A phenylalanine ends the target's chain, offering a binder both an aromatic ring and exposed backbone at the edge of a site rich in loops and charged side chains. The target is a BioF2-like acetyltransferase domain-containing protein from Comamonadaceae, possibly just one domain of it, and the binder is a helical miniprotein of 91 residues. Every structure and outcome here is computed, and none has been measured.

Target sequence: MQRLIPASERDDWRAALAPLGALDPSYLPEYHLAYALRVAHSRPLLWHFSSDGQHFLYPFLLTPVLLGTVATPYFDITSVYGYTGPIATTADSRFLAAAWAAFDGYAAQQRIIAEFVRFSPFNRNQGFAHPQASVLANRTLAASQLPASDPPASHQALLQSLGAKTRNMLRKAERAGLVARELPLPQYLPQFRALYDATMERHQAPPFFRYDDAYWQQLLALGAQGLRLFGTFGRCTGGRMTAAAMAIVHGASGLYHLGASGDEGAGPGAGNLSLFAMSCALMDSGVGFLNLTGGRTAAPDDPLLLFKRSNANGTAVFHIGQRIVDPPAYNAVARQWQQLRGAPPEAGKVVFWRF

Starting binder: MSSYERYKKIYKKFLKMGKRVLKDPSLVEELREFLSSLSPEERIILRFQIYWHYGGEGGPQASTQSPKKIAPSPDTLIDIFQRLYERYKRR

Structure prediction before any mutation:
Amino acid sequence: MQRLIPASERDDWRAALAPLGALDPSYLPEYHLAYALRVAHSRPLLWHFSSDGQHFLYPFLLTPVLLGTVATPYFDITSVYGYTGPIATTADSRFLAAAWAAFDGYAAQQRIIAEFVRFSPFNRNQGFAHPQASVLANRTLAASQLPASDPPASHQALLQSLGAKTRNMLRKAERAGLVARELPLPQYLPQFRALYDATMERHQAPPFFRYDDAYWQQLLALGAQGLRLFGTFGRCTGGRMTAAAMAIVHGASGLYHLGASGDEGAGPGAGNLSLFAMSCALMDSGVGFLNLTGGRTAAPDDPLLLFKRSNANGTAVFHIGQRIVDPPAYNAVARQWQQLRGAPPEAGKVVFWRF
Amino acid sequence: MSSYERYKKIYKKFLKMGKRVLKDPSLVEELREFLSSLSPEERIILRFQIYWHYGGEGGPQASTQSPKKIAPSPDTLIDIFQRLYERYKRR
């Protein structure tokens, strides 16, 4: 059996996820609906194959291939800006071969010519990639393995798993009178958005990270257990939120989705305190793995990456996958692009028409 | 100077020189010489930064897709910047 489930069919999509057990929060339909808004003309879809009680899932954004304003009859598929990709209930090579053969039949009918995948450091699903895909380690991410014991021992174990500099920053935050706590949504969303927008403006973030009302409304559909907000406050701030951390949660898997901080006057360790409070609360609710994500650049000393790593007890590897699905069609598009642009596409960039 | 600060300095200098070349193409050789002075790794990182900032709605995905092991030539960097920056300016 094979089927294609749109993310708008939330119950059907979530039901298809259930046999896989623990999945990265990026697999959720609400997450796909939110990020589909960021990719023009995209459709968030889940391809589901099942046979003999085994299941294979592949969520993606299906997007028409356009060369500027010039239409083609072709499509590409890409992962949401998150951590998903093909995954199955079994590593049996015969099942995976059957699943990929069925998918390749669908891809031919849909005229999909290229694919790009962002794999999950939680699910470590890069081994389920299509046999013809090029799979590469892309970046190191900050990540935490959260202790399984009950509080308060679990919170102490997490604290001791962090580096001494981070523990000192947490103590400095407490001495400065800063307090971090979980905040109800949607009630605190306006305060978070204000701080987040100011943070993005200060860092001159690309438009991709400048979210509108439609994005936030889709994200809120995750509900109180799926979207969690933490903020840092203090007397010296007049009760204003000076740092914040937002997580997406699905079962045992947590994703640090968005963070925000005040300017230099936010108080020592405000961001550290938000992330520690987030980590403890997620751990208490059963999260065992927290993906703190990466930096803004590929540099190993990127300050954002170093900050995230200082607030984590480990790392994980982010893998990507790329495949030319229909080489004759792909090459025809590349020639057309070259005719229109006067230069060949950049080598190694599979969905070059988007850039 | 940390490697991050080094890459940031390179990016700022590249932007300044690249914008001048758009107004006065005779300055392109000076830019090419600057880019030729960079290590292969520095050119790889510069490409990531150009795509991150000027790749449009797909910028972060474009940055992620850039080859990590193939350093762009100076002319490739100039071409990418000119195409992306001119598109960015029209928005």

In the starting model, the binder's first helix meets the target's loop around Asp301, and its third reaches from Ala298 to Glu346. Its fourth lies among aromatic residues, including that terminal Phe355, and its fifth approaches Trp337 and Arg341. Each candidate is compared with the reference, the best design up to that point, and all changes are in the binder.

Y51R, in the third helix, is predicted to be damaging. The tyrosine hydrogen bonds to the target's Glu346 and packs against Lys349 and Phe355. Arginine could in principle pair with the glutamate, but it gives up the ring and may bring positive charge near Lys349. The model cannot place this candidate reliably, so that explanation is tentative, and the reference stays.

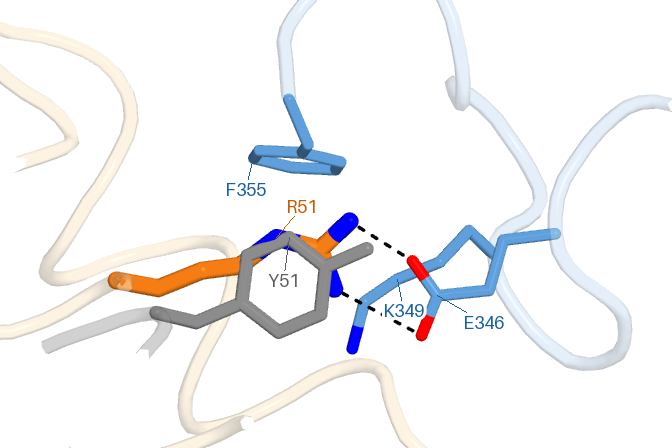
Y51R beside the target's Glu346, Lys349 and Phe355, with the old side chain in gray, the new one in orange and target residues in blue. Throughout, dashed lines are the polar contacts of just the one model drawn; the description keeps to bonds found in a majority of the models.

I80V, in the fifth helix, leaves predicted binding unchanged. Isoleucine only grazes the target's Glu346, and valine does the same. The missing methyl group apparently contributes little, and the reference keeps isoleucine.

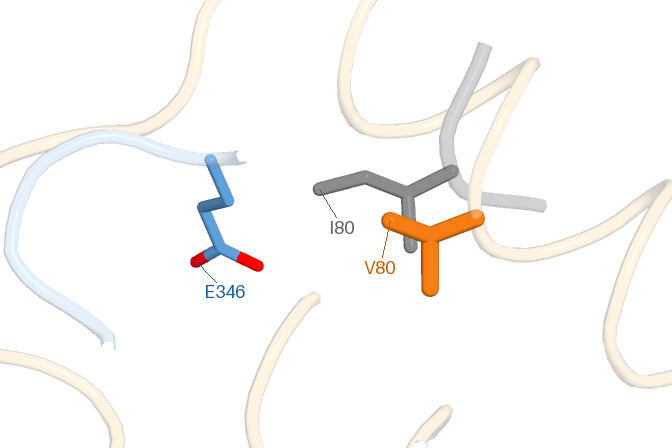
I80V and the target's Glu346.

With K68L, in the loop after the fourth helix, predicted affinity increases. Lysine packs against the target's Asn138 and hydrogen bonds to its backbone, whereas leucine keeps only the packing. Elsewhere, the binder's Gln61 gains contact with Phe355 and its Ser3 loses a hydrogen bond to Asp301. Removing a positive charge near the target's Arg139 may outweigh the lost bonds. This candidate becomes the reference.

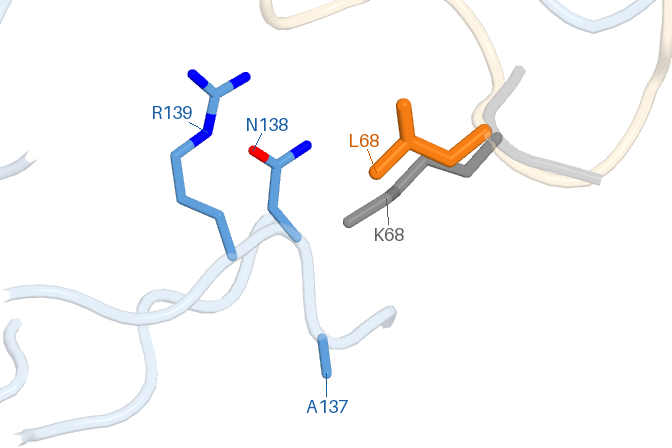
K68L with the target's Ala137, Asn138 and Arg139.

Q49F/T64S is favored by the calculation. In the third helix, Gln49 has no lasting contact with the target, while phenylalanine rests against Thr297. In the fourth, serine preserves the threonine's hydrogen bonds to the target's Arg118 and Asn138 but loses its packing against Phe318. The binder's Ile45 also reaches Ala299, Leu68 reaches Ala298, and Ser66 bonds to Glu346. Fuller coverage of the Thr297 loop is a plausible cause, though neither change is tested alone. Both are carried forward.

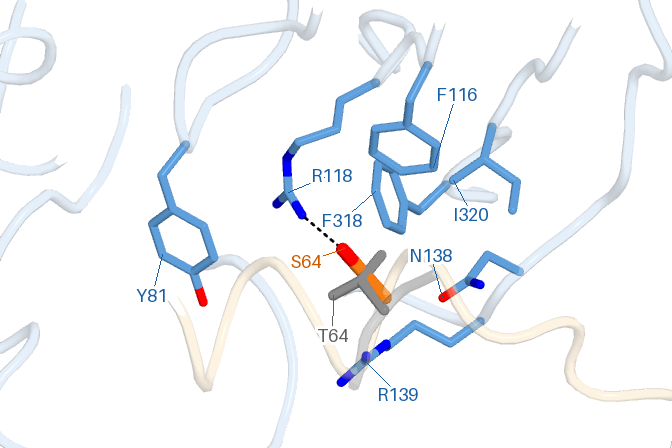
T64S among the target's Phe116, Arg118, Asn138 and Phe318.

Q65N/L68M sharply reduces predicted binding. Asparagine, in the fourth helix, still touches the target's Phe116 and Phe355, as glutamine does. Methionine in the following loop keeps the leucine's contact with Ala298 but loses Asn138. The binder's Ile45 and Phe48 also lose packing against Ala298 and Arg139, respectively. The shorter amide or the more flexible methionine may loosen the fit, but their effects cannot be separated, and neither is kept.

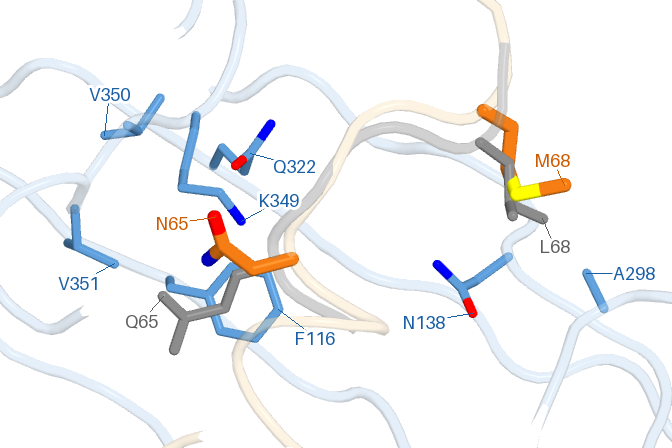
Q65N/L68M with the target's Phe116, Asn138, Ala298 and Lys349.

For R47Y/E57A, the predicted effect is strongly negative. Arg47, in the third helix, forms a salt bridge with the target's Glu346 that tyrosine cannot reproduce. Glu57, in the loop that follows, only brushes Arg38 and Phe208. The lost bridge is the likelier cause, but the changes come together and the candidate has no trustworthy modelled position. The reference stands.

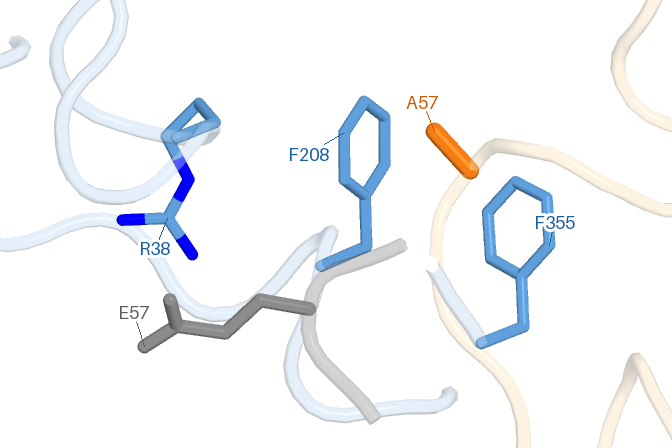
E57A near the target's Arg38, Phe208 and Phe355, with the candidate laid onto the reference pose.

S63R, in the fourth helix, is heavily disfavored by the calculation. Serine makes only a glancing contact with the target's Arg139. With arginine, the binder shifts on the target and the new side chain merely skims Phe355. The binder's Phe48 loses Arg139, Pro60 loses Pro206, and Ser66 loses its bond to Glu346. A long cation probably suits neither the available room nor the nearby positive charge, so serine stays.

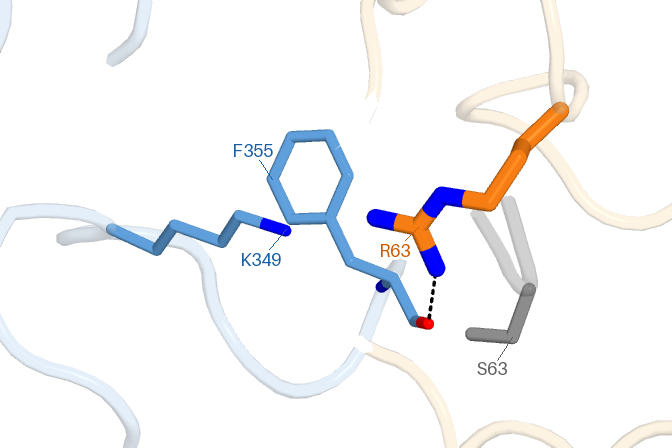
S63R with the target's Lys349 and Phe355, the reference binder laid onto the new pose.

With D79F, in the fifth helix, predicted affinity decreases steeply. Aspartate forms a salt bridge and a backbone hydrogen bond with the target's Arg341, and packs against it and Ala343. Phenylalanine retains the packing and adds Trp337, but loses both polar links. More distant contacts with Arg139, Ala298 and Glu346 also disappear. Extra hydrophobic surface seems a poor substitute for pairing with this arginine, and the change is dropped.

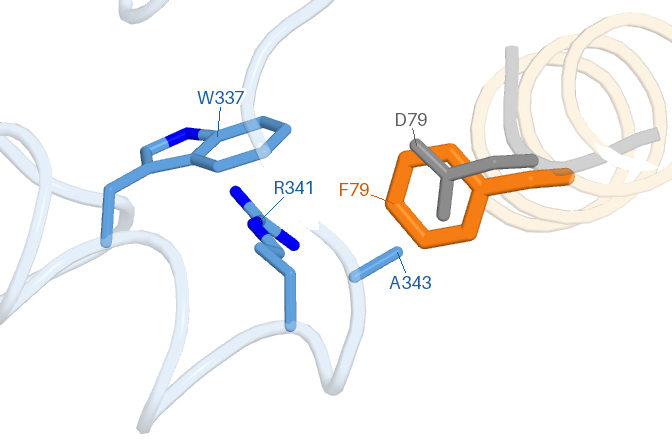
D79F against the target's Trp337, Arg341 and Ala343.

S64L/P67Y is predicted to be very damaging. Leucine trades the serine's hydrogen bonds to the target's Arg118 and Asn138 for packing against Phe116. In the adjoining loop, proline lies against Gly348, whereas tyrosine meets Asn138 and Ile320. The binder's Ile45 and Phe48 lose contacts as well. Lost polar anchoring, added bulk or a less rigid loop could each be responsible, and the reference is retained.

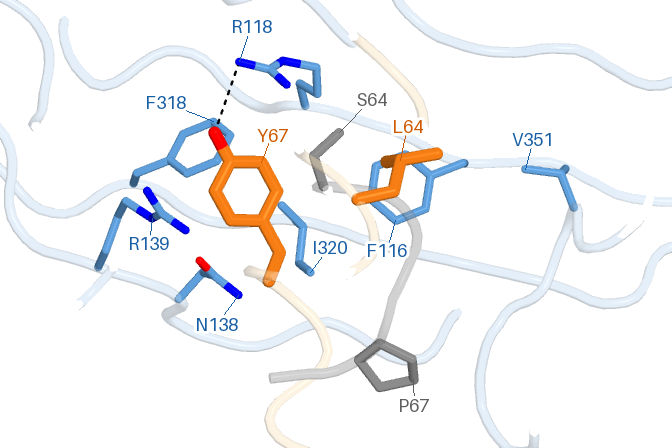
S64L/P67Y with the target's Phe116, Arg118, Asn138 and Ile320, the reference binder laid onto the new pose.

F48E, in the third helix, improves predicted binding. Phenylalanine packs against the target's Arg139, Thr297 and Ala298. Glutamate keeps the Thr297 contact, forms a salt bridge with Arg139 and hydrogen bonds to the backbone of Ala298. Contacts around Lys349 also rearrange, with the binder's Tyr51 now hydrogen bonding to it. The carboxylate appears to satisfy polar groups that the ring only covered. This candidate is the new reference.

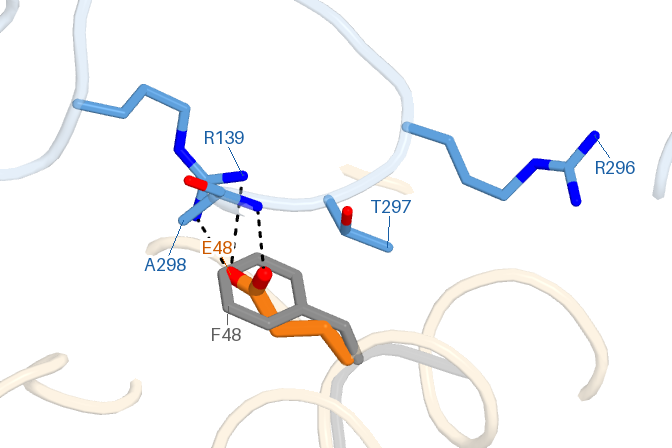
F48E with the target's Arg139, Arg296, Thr297 and Ala298.

R83K, in the fifth helix, is predicted to be tolerated. Arginine packs against the target's Trp337 and Arg341 and bonds to the backbone of Phe355, but sits close to the like charge of Arg341. Lysine keeps only the packing against Arg341. Relief of repulsion may offset the lost contacts. With no clear gain, arginine remains.

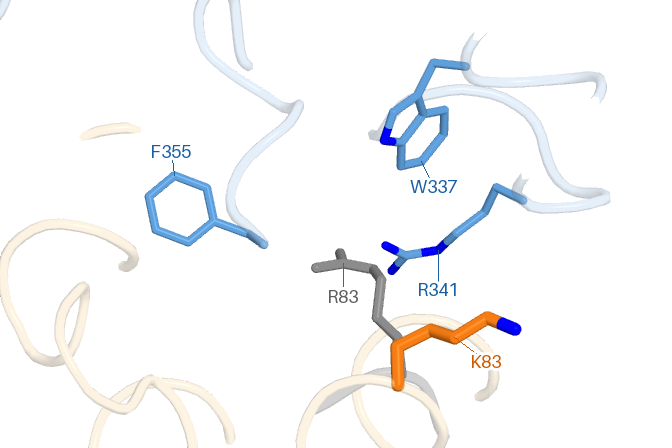
R83K beside the target's Trp337, Arg341 and Phe355.

Y4E, in the first helix, has a large negative effect on predicted binding. Tyrosine hydrogen bonds to the target's Arg296 and lies across Asp301, Asp302 and Pro303. Glutamate makes a salt bridge with Arg296 and keeps both the Pro303 contact and a backbone bond to Asp301, but no longer packs against the aspartates. Losing the ring and placing an acid beside other acids probably cost more than the bridge returns. Tyrosine stays.

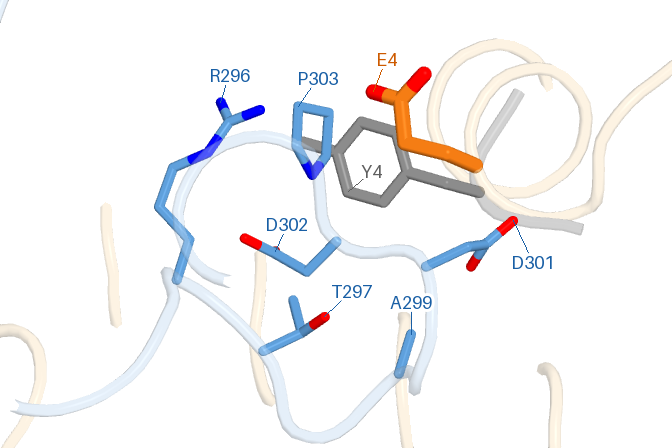
Y4E with the target's Arg296, Asp301, Asp302 and Pro303.

E57L, in the loop before the fourth helix, leaves predicted affinity about level. Glutamate lightly touches the target's Arg38, Val39, Ala40, Phe208 and Phe355, while leucine packs against Arg38 and Pro207. Contacts around Lys349 reshuffle, and the binder's Tyr4 loses its bond to Arg296. The added packing brings no evident net benefit and is not adopted.

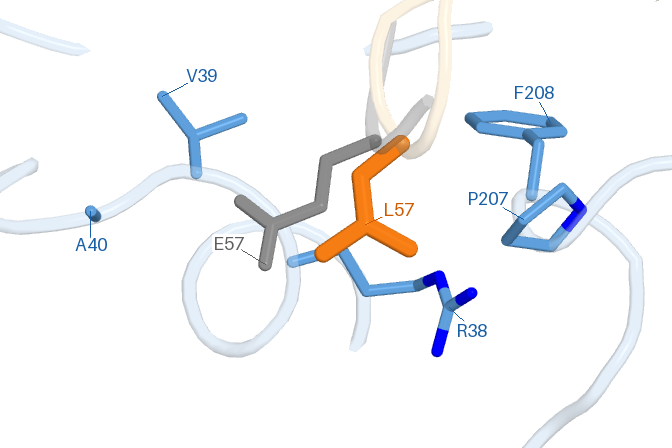
E57L near the target's Arg38, Pro207 and Phe208.

L68V is disfavored by the calculation. From its loop, leucine spans the target's Asn138 and Ala298, whereas valine reaches only Asn138. The binder's Ile70 also loses Ala347, although its Arg87 gains a bond to the backbone of Phe355. Valine seems too short to bridge the two target loops, so leucine is kept.

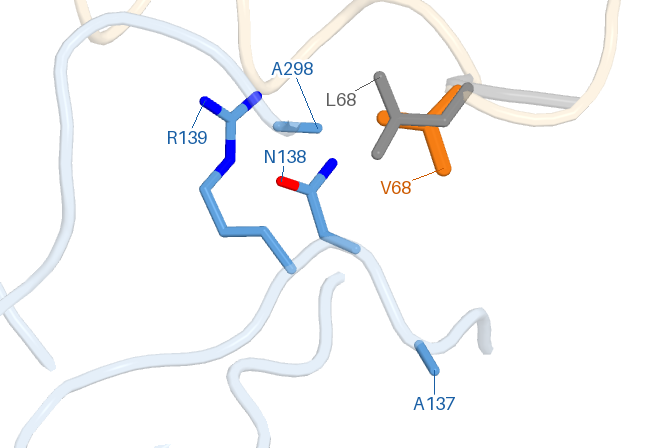
L68V with the target's Asn138, Arg139 and Ala298.

E57D is predicted to be tolerated. The shorter acid still skims the target's Arg38, Phe208 and Phe355, though no longer Val39 or Ala40. Together with the leucine result, this suggests a peripheral loop position with little preference for charge. The reference does not change.

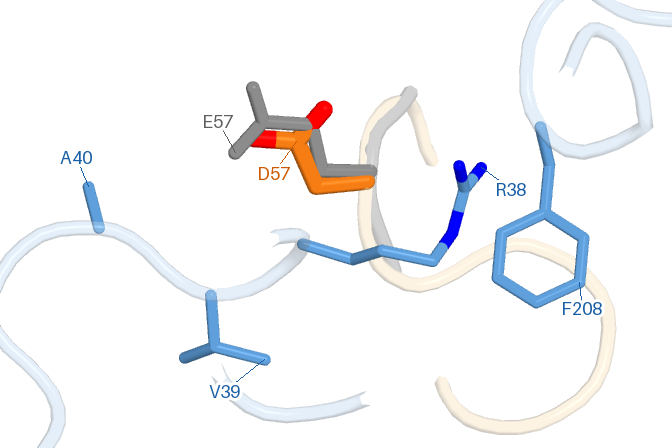
E57D near the target's Arg38, Val39, Ala40 and Phe208.

The best design overall combines F48E, Q49F, T64S and K68L. Its predicted binding is greatly improved over the start, and its interface is modelled with confidence.

Final binder: MSSYERYKKIYKKFLKMGKRVLKDPSLVEELREFLSSLSPEERIILREFIYWHYGGEGGPQASSQSPLKIAPSPDTLIDIFQRLYERYKRR

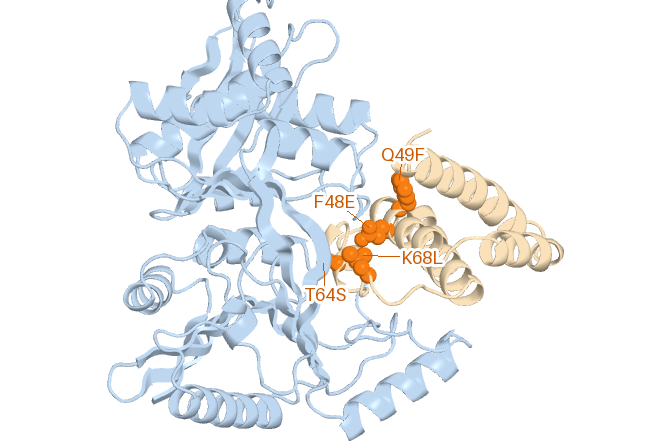
The final complex, with the target in pale blue, the binder in pale orange and side chains that differ from the start as orange spheres.

Against this target, the predictions favor charges matched to their whole surroundings. Acids suit binder positions 48 and 79, facing the target's Arg139 and Arg341. At position 4 they favor tyrosine, which bonds to Arg296 while covering the acidic loop beside it. The target's Glu346 is served by the binder's Tyr51 and Arg47, although the evidence for both is less certain.

Position 68 does best with leucine, which is uncharged and long enough to join Asn138 and Ala298. Phenylalanine at 49, against Thr297, and a small hydroxyl at 64, bonded to Arg118, are favored as a pair. The binder's Trp52 and Pro60 cover the hydrophobic patch around Phe209, but are never varied. Positions 57, 80 and 83 accept the single changes tried. The predictions argue against arginine at 51 or 63, an acid at 4, a ring at 79, a shorter side chain at 68, and enlarging 64 and 67 together.